Client: What is the target, and where does the binder sit on it?

Consultant: The target is PHIKZ250. The site is a stretch of strands and loops where hydrophobic side chains lie among lysines and an arginine. All structures and binding changes here are computed, and none is measured in the lab.

Client: This is the target sequence: MKRNFEDDHVVMAVEVYEKLKEAAAYSLHSSEISKIERHMRKFNRVQRDKHIENMHMEMLEKREAIRKAKSFFSQNAGKIGCVVDRLVKVCEVYKMDKSMVVVEFLQHKSKIKVPVNPEKITILTIK

And this is the starting minibinder, 63 residues long: GPERVYVLRDPDGIPNYVIEEYEDENGDPWFIVFDDDGDELDILPDRDSFLFWVEIFLALVYN

Co-folded model of the target and the binder:
């Protein structure tokens, strides 16, 4: 694999340098410009397609979270649960485009309603 | 205008809620909770309710 690189390095360095000088003299040859432009268009297209796909995946994740919150409410409306070690009642879906459920804290003198991610609600069941 | 404004931020520093403090004609405080869309979420009738709301937020977000 290795050639006699000490002599070849000197010759290759000079030869490479001369080729770089030659390339610089022709630095924006029309065929090279076209090649660069084609690569830039491909790169830009790939970056745009990735962005669109990420936006799509984020939208799908949001819709699934909203669906899960509505399903949780449908199954548990009015039930008693626990949030951060406090008793709550599951009251309503928090806005049509959000993935939270509103709970009312039962151990406070005033009605305190807080939007909570369903994942943080433990429903208390009597068996 | 409100007497005081509280911005409740998550650990990343992003505002999650804004709570405005008002004073009634007797000098007693009451509060309005706004969500991150600027919509009114709740009205808290006294300081105890305000402190409870903040306590719950901190427990939910910082645990």
């Amino acid at each position: 694999m290795k050639r006699n690189f000490e002599d070849d390095h000197v010759v290759m360095a000079v030869e490479v340098y001369e080729k770089l000088k030659e390339a610089a003299a022709y630095s924006l040859h029309s065929s090279e410009i076209s090649k660069i432009e084609r690569h830039m268009r491909k790169f830009n297209r790939v970056q745009r397609d990735k962005h669109i796909e990420n936006m799509h995946m984020e939208m799908l994740e949001k819709r699934e979270a909203i669906r899960k919150a509505k399903s949780f409410f449908s199954q548990n409306a009015g039930k008693i649960g626990c949030v951060v070690d406090r008793l709550v009642k599951v009251c309503e879906v928090y806005k049509m485009d959000k993935s939270m459920v509103v709970v009312e804290f039962l151990q406070h003198k005033s009605k305190i309603k807080v939007p909570v991610n369903p994942e943080k609600i433990t429903i208390l069941t009597i068996k | 205008g409100p007497e005081r404004v509280y911005v409740l931020r998550d650990p990343d520093g992003i505002p999650n809620y804004v709570i405005e403090e008002y004073e009634d004609e007797n000098g007693d405080p009451w509060f309005i909770v706004f969500d991150d869309d600027g919509d009114e979420l709740d009205i808290l009738p006294d300081r105890d309710s305000f402190l409870f709301w903040v306590e719950i937020f901190l427990a939910l977000v910082y645990n």

Consultant: The binder's helix lies against the target's V84, F105, I112 and V114, a strand passes the target's Y94 and P115, and an acidic loop faces the target's K95 and K98. Each mutant is compared with the parent sequence, the best design so far, and replaces it only if predicted to bind better.

Client: Binder Y17 grazes the target's M100 and P115, and F52 packs against its R86, F105, H108 and I112. Does Y17→W/F52→I compromise predicted binding?

Consultant: Yes, severely. No reliable pose emerges. Isoleucine may fill the space at 52 less well than a flat ring, but either substitution could be responsible.

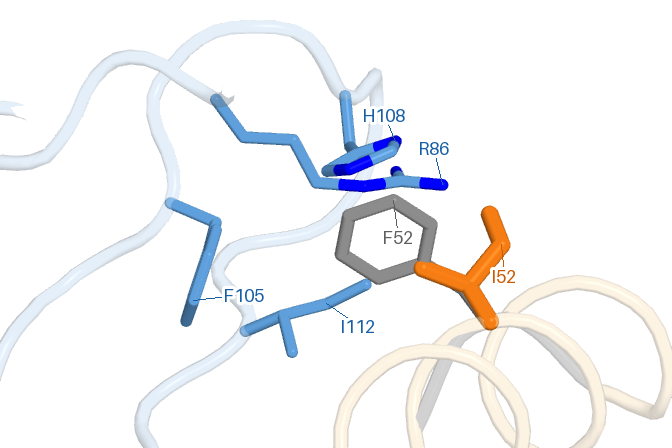
F52→I, with the old side chain gray, the new one orange, and the target's R86, F105, H108 and I112 blue. Here and below, any dashes link polar atoms that lie close in one sampled model; the description keeps to bonds found in a majority of the models.

Client: Binder D39 forms a salt bridge with the target's K95. L60 rests on the target's V84, V116 and K120, with a backbone hydrogen bond to K120. Quick question: does D39→N/L60→F improve predicted binding?

Consultant: No, it is predicted to bind far worse, and its placement is uncertain. The lost charge could matter, or phenylalanine could be too bulky at 60.

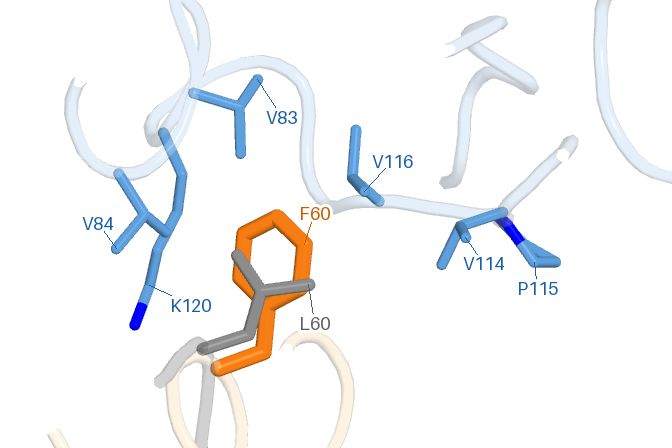
L60→F beside the target's V84, V116 and K120.

Client: Binder E55 pairs with the target's R86, and Y17 skims its M100 and P115. Claim: Y17→W/E55→D and the parent sequence are predicted to bind about equally. True or false?

Consultant: False; the mutant is predicted to bind worse. W17 packs on the target's P115 and D55 keeps the salt bridge, but binder W53 loses its hydrogen bond to the target's K113 backbone. Since W17 allows a pose here, F52→I looks the likelier cause of the first mutant's collapse.

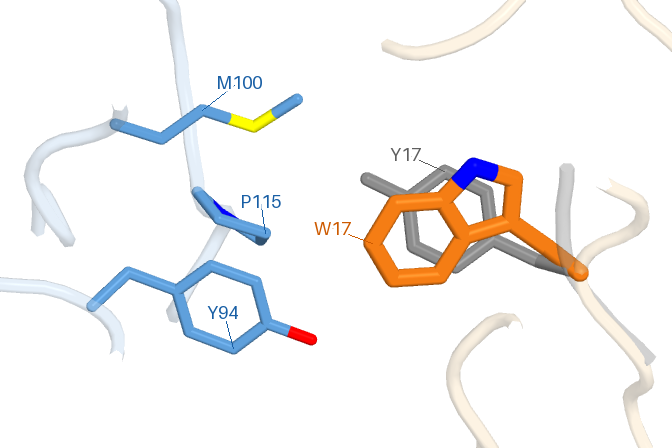
Y17→W near the target's Y94, M100 and P115.

Client: Binder D37 forms salt bridges with the target's K95 and K98, D39 pairs with K95, and L41 touches the target's Y94 and P115. Describe the change in predicted affinity from D37→S/D39→N/L41→F.

Consultant: Predicted affinity rises, and this becomes the parent sequence. F41 reaches the target's Y94, V102, K113, V114 and P115. S37 makes no lasting contact, N39 leans on the target's M96, and Y17 settles on P115. The broader packing plausibly outweighs the lost salt bridges and binder D42's lost hydrogen bond to the target's K113, though no substitution is isolated. Because N39 is tolerated here, suspicion in the second mutant shifts to L60→F.

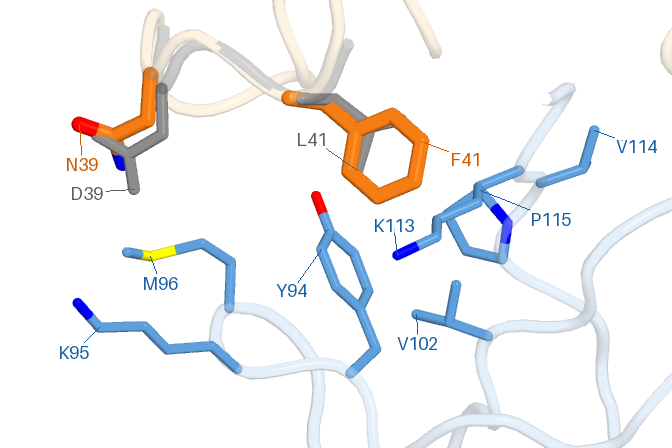
L41→F and D39→N among the target's Y94, K95, M96, V102 and P115.

Client: Binder F52 lies against the target's R86, F105, H108 and I112, and E55 pairs with R86. Does F52→Y/E55→D compromise predicted binding?

Consultant: No, it is a predicted improvement, and the parent sequence takes both substitutions. Y52 keeps the target's F105, H108 and I112 but leaves R86, which D55 now only brushes. Binder D48 gains a hydrogen bond to the target's H108. Tyrosine may suit this partly polar spot by keeping the ring and adding a hydroxyl, but D55 could contribute too.

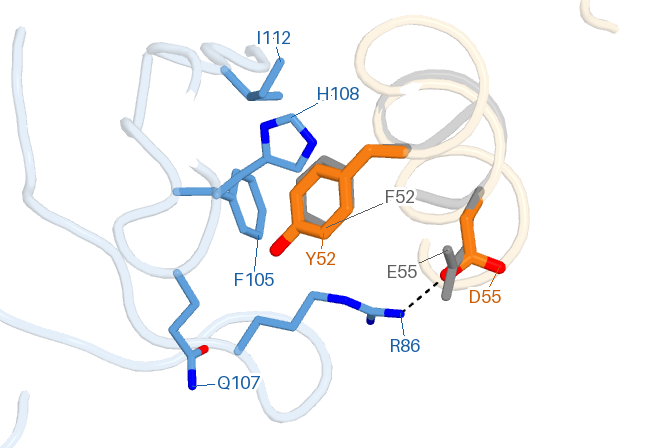
F52→Y and E55→D beside the target's R86, F105, H108 and I112.

Client: Binder S49 hydrogen-bonds to the target's S110, and I56 packs on its F105 and V114. Is S49→A/I56→F predicted to bind better?

Consultant: No, far worse. A49 touches the target's I112, giving up the hydrogen bond, and F56 spreads over its V83, R86, F105, V114 and V116. Further along, binder A59 leaves the target's V84, and L60 loses V116 and its hydrogen bond to K120. The larger ring may pry the end of the helix away.

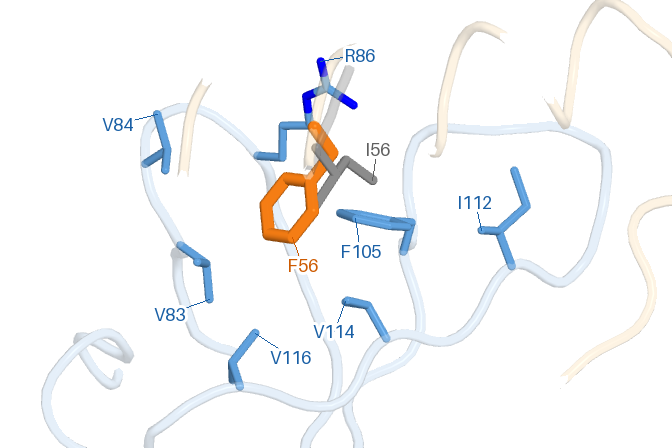
I56→F among the target's V83, R86, F105, V114 and V116.

Client: Binder D55 brushes the target's R86, A59 sits on its V84, and L60 meets its V84, V116 and K120. Claim: D55→S/A59→K/L60→M leaves predicted binding about the same. True or false?

Consultant: False; predicted binding is much weaker, with no dependable pose. Lysine brings a long, positive side chain to a valine contact near the target's R86, which may be unfavorable, but the three substitutions cannot be separated.

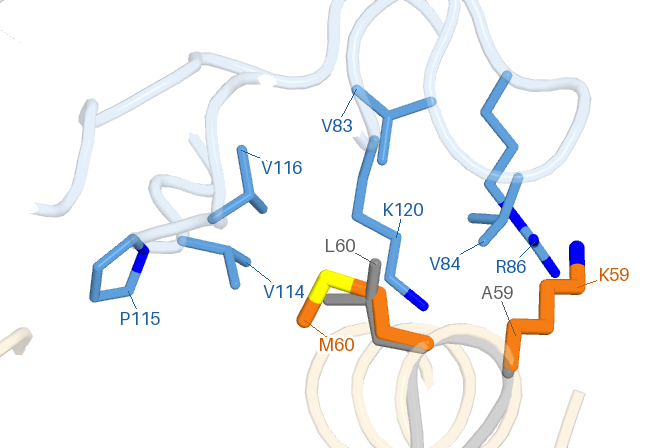
L60→M and A59→K overlaid on the parent's pose, near the target's V84, R86, V116 and K120.

Client: Binder D35 hydrogen-bonds to the target's Y94, and Y52 lies on its F105, H108 and I112. What happens to predicted affinity with D35→N/Y52→R?

Consultant: Predicted affinity falls sharply, and the binder has no clear placement. Asparagine can still hydrogen-bond, so I suspect arginine more: it replaces a ring with a positive charge on a lysine-rich surface.

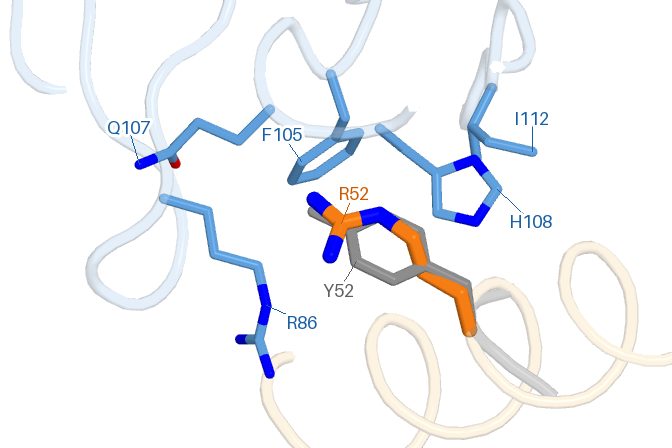
Y52→R overlaid on the parent's pose, near the target's R86, F105, H108 and I112.

Client: Binder I56 contacts the target's F105 and V114, and L60 its V84, V116 and K120. Does I56→A/L60→A compromise predicted binding?

Consultant: Yes, heavily, and no convincing complex forms. Two methyl groups probably cannot cover the hydrophobic surface that the larger side chains bury.

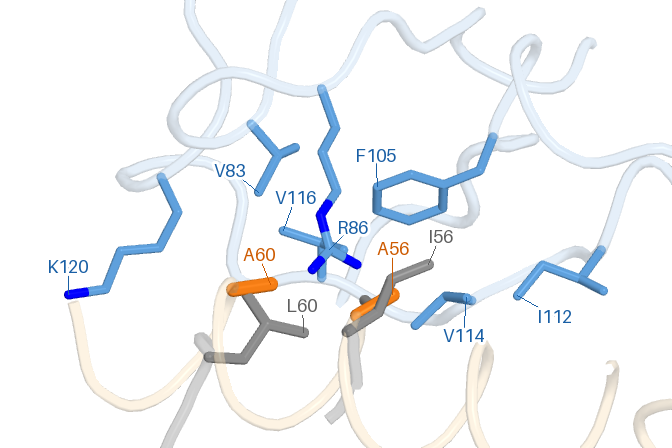
L60→A and I56→A facing the target's F105, V114, V116 and K120.

Client: Binder D48 hydrogen-bonds to the target's H108, and Y52 packs on its F105, H108 and I112. Quick question: does D48→E/Y52→F strengthen predicted binding?

Consultant: No, it is predicted to bind far worse. The pose shifts, E48 trades the H108 bond for a salt bridge with the target's K109, and F52 regains R86. Binder D35 and D36 also pair with the target's K95 and K98. The added salt bridges apparently do not make up for the altered fit around H108.

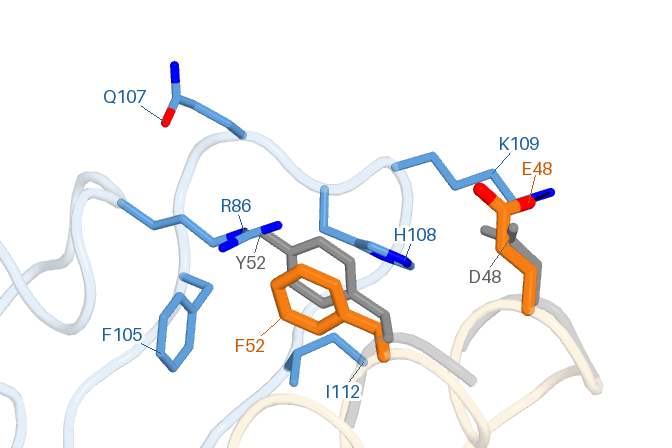
Y52→F and D48→E near the target's R86, F105, H108, K109 and I112.

Client: Binder F41 spans the target's Y94, V102 and K113 through P115, L44 grazes its I112, and A59 rests on its V84. Claim: F41→I/L44→F/A59→I is predicted to match the parent sequence. True or false?

Consultant: False; it is predicted to bind much worse and has no trustworthy pose. All three stay hydrophobic, so shape may be the problem, with a ring lost at 41 and bulk added at 44 and 59.

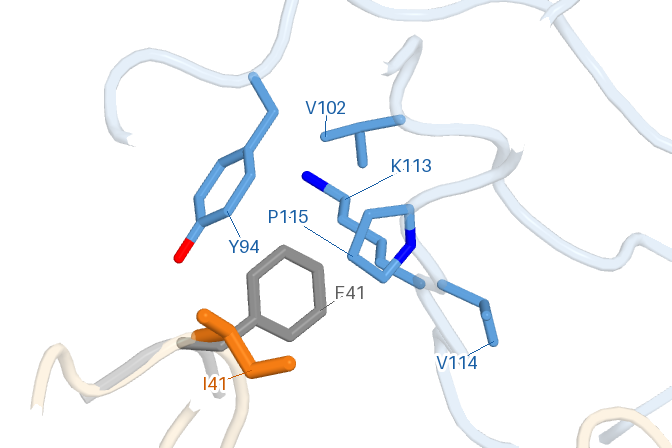
F41→I overlaid on the parent's pose, near the target's Y94, V102 and P115.

Client: Binder N16 has no stable target contact, F41 covers the target's patch from Y94 to P115, and Y52 meets its F105, H108 and I112. How does N16→Q/F41→L/Y52→F change predicted affinity?

Consultant: Predicted affinity drops steeply. Q16 also makes no stable contact, L41 keeps only the target's Y94, and F52 adds R86 while binder D48 loses its bond to H108. That bond is absent from both mutants that restore F52, suggesting that tyrosine supports it. Reduced packing at 41 probably costs something too.

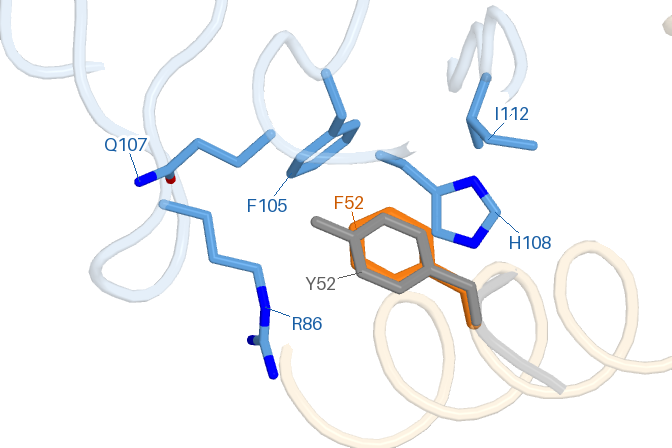
Y52→F beside the target's R86, F105, H108 and I112.

Client: Binder S49 bonds to the target's S110, and Y52 covers its F105, H108 and I112. Does S49→D/Y52→A compromise predicted binding?

Consultant: Yes, greatly, leaving the pose unresolved. Alanine likely leaves the ring's space empty, and aspartate may not reproduce serine's hydrogen bond.

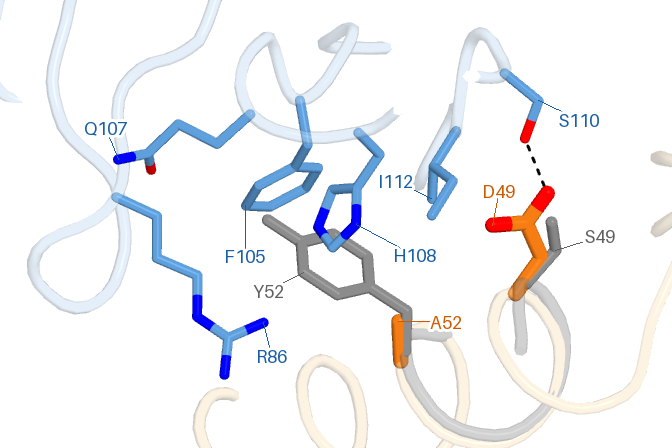
Y52→A and S49→D near the target's F105, H108, S110 and I112.

Client: Binder F41 packs around the target's Y94 and P115, and Y52 around its F105 and H108. Is F41→Q/Y52→Q expected to bind better?

Consultant: No, it is expected to bind far worse, with no credible pose. Flexible, polar glutamines are probably poor stand-ins for rings on these largely hydrophobic patches.

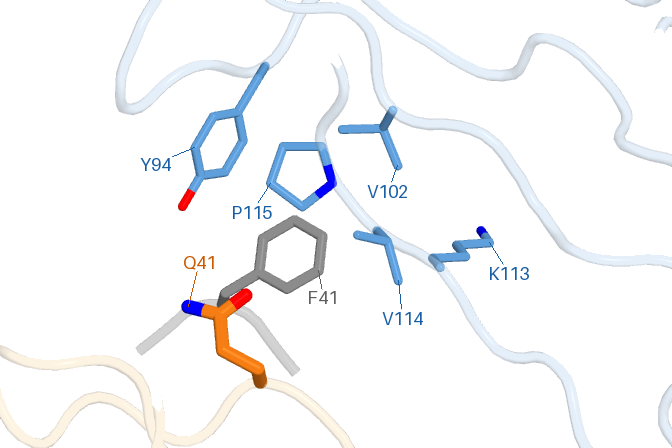
F41→Q beside the target's Y94, V102, V114 and P115.

Client: Binder D42 lightly touches the target's K111 and K113, and D46 its K109 and S110. Claim: D42→F/D46→R leaves predicted binding about equal. True or false?

Consultant: False; predicted binding is far weaker and the placement unreliable. Such light contacts do not explain that alone. Removing two negative charges and adding a positive one near lysines may spoil the electrostatic match.

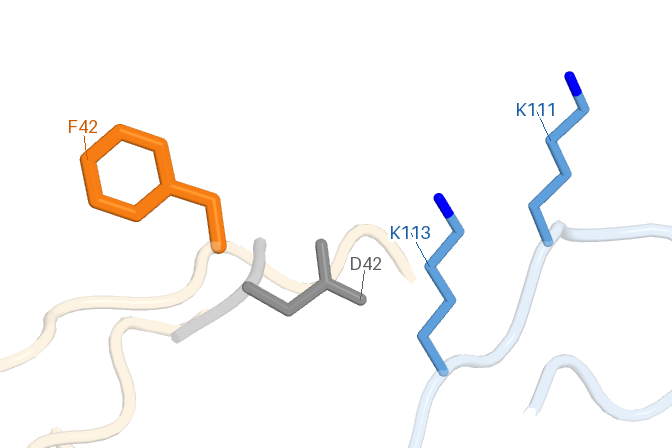
D42→F overlaid on the parent's pose, beside the target's K111 and K113.

Client: Binder F41 contacts the target's Y94, V102, K113, V114 and P115, while I43 has no steady partner. Describe the change in predicted affinity from F41→L/I43→V.

Consultant: Predicted affinity falls a long way. L41 reaches only the target's Y94 and P115, and V43 has no steady partner either. Binder W53 gains packing on the target's I112 but loses its bond to the K113 backbone. This is the strongest hint that the ring at 41 matters, although V43 could affect the binder's own fold.

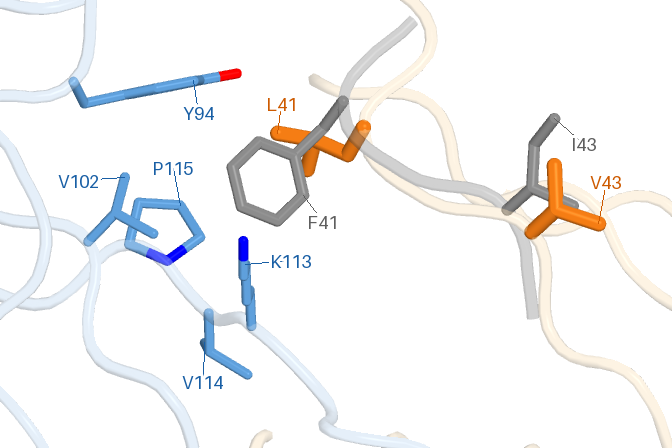
F41→L and I43→V with the target's Y94, V102, K113, V114 and P115.

Client: Binder Y17 packs on the target's P115, and A59 on its V84. Does Y17→L/A59→S compromise predicted binding?

Consultant: Yes, badly, and no well-defined pose remains. Aromatic rings pack well on proline, and serine puts a hydroxyl against a valine, so either substitution might be costly.

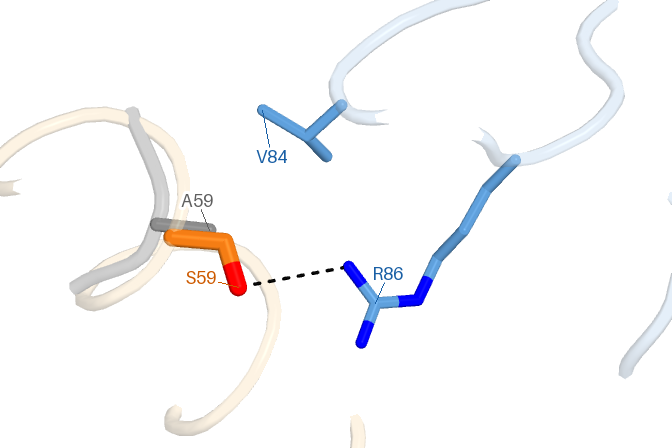
A59→S near the target's V84 and R86.

Client: Binder Y17 meets the target's P115, Y52 its F105, H108 and I112, and A59 its V84. Quick question: does Y17→P/Y52→M/A59→P raise predicted affinity?

Consultant: No, predicted affinity is much lower, without a settled pose. Prolines in a strand and a helix remove backbone hydrogen-bond donors and may damage the fold, so this says little about methionine at 52.

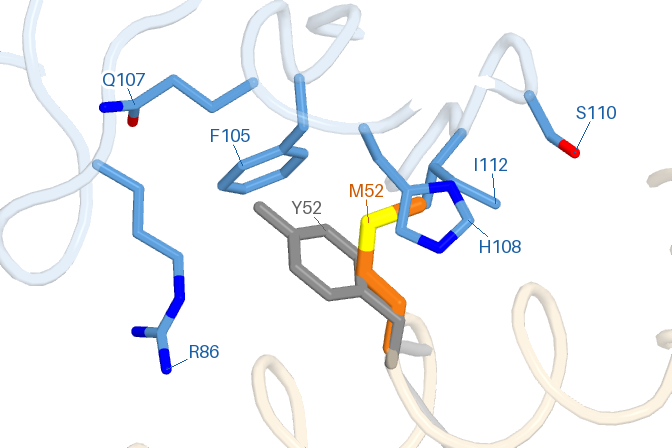
Y52→M overlaid on the parent's pose, near the target's F105, H108 and I112.

Client: Binder Y17 rests on the target's P115, N39 leans on its M96, and P45 skims its S110. Claim: Y17→T/N39→Y/P45→T and the parent sequence are predicted to bind about equally. True or false?

Consultant: False; the mutant is predicted to bind far worse, and its position is in doubt. Losing the ring at 17, crowding at 39 or loosening the loop at 45 could each contribute.

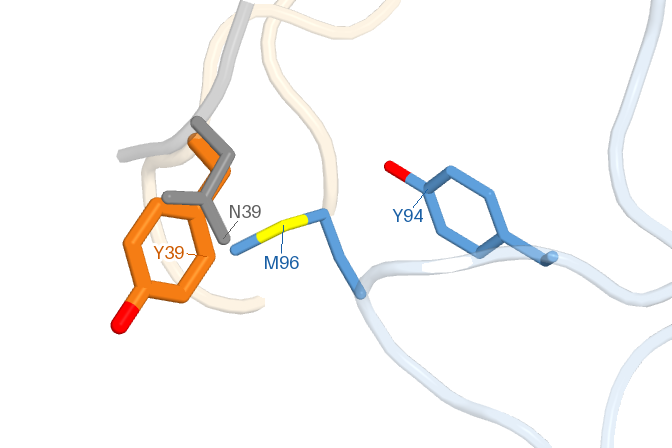
N39→Y beside the target's Y94 and M96.

Client: Which design is best overall?

Consultant: The one carrying D37→S/D39→N/L41→F/F52→Y/E55→D. It has a confidently modelled interface and is predicted to bind far better than the starting design. Its sequence is: GPERVYVLRDPDGIPNYVIEEYEDENGDPWFIVFDDSGNEFDILPDRDSFLYWVDIFLALVYN

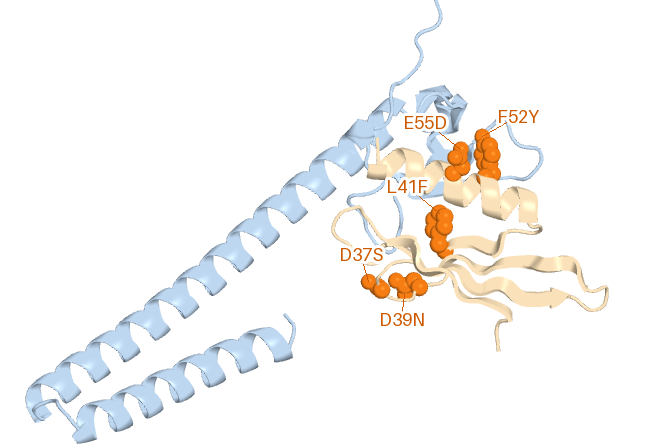
The whole final complex, with the target pale blue, the binder pale orange and the side chains that differ from the start as orange spheres.

Client: What does this target want from a binder?

Consultant: Every mutant combines substitutions, so each position's role is an inference. The predictions favor two aromatic anchors: phenylalanine at binder position 41, against the target's Y94, V102 and K113 through P115, and tyrosine at 52, against its F105, H108 and I112. Along the helix, they favor the medium-sized aliphatic I56 and L60 and the small A59, together covering the target's V84, F105, V114 and V116. Binder Y17 adds a ring on the target's P115.

Hydrogen bonds surround that packing, from binder D35 to the target's Y94, D48 to H108, S49 to S110, W53 to the K113 backbone, and L60's backbone to K120.

The predictions disfavor replacing either anchor with a non-aromatic side chain, putting rings or alanines at 56 and 60, adding positive charge near the target's basic residues, and placing proline within the strand or helix. They favor close-fitting packing over extra salt bridges to the target's K95 and K98.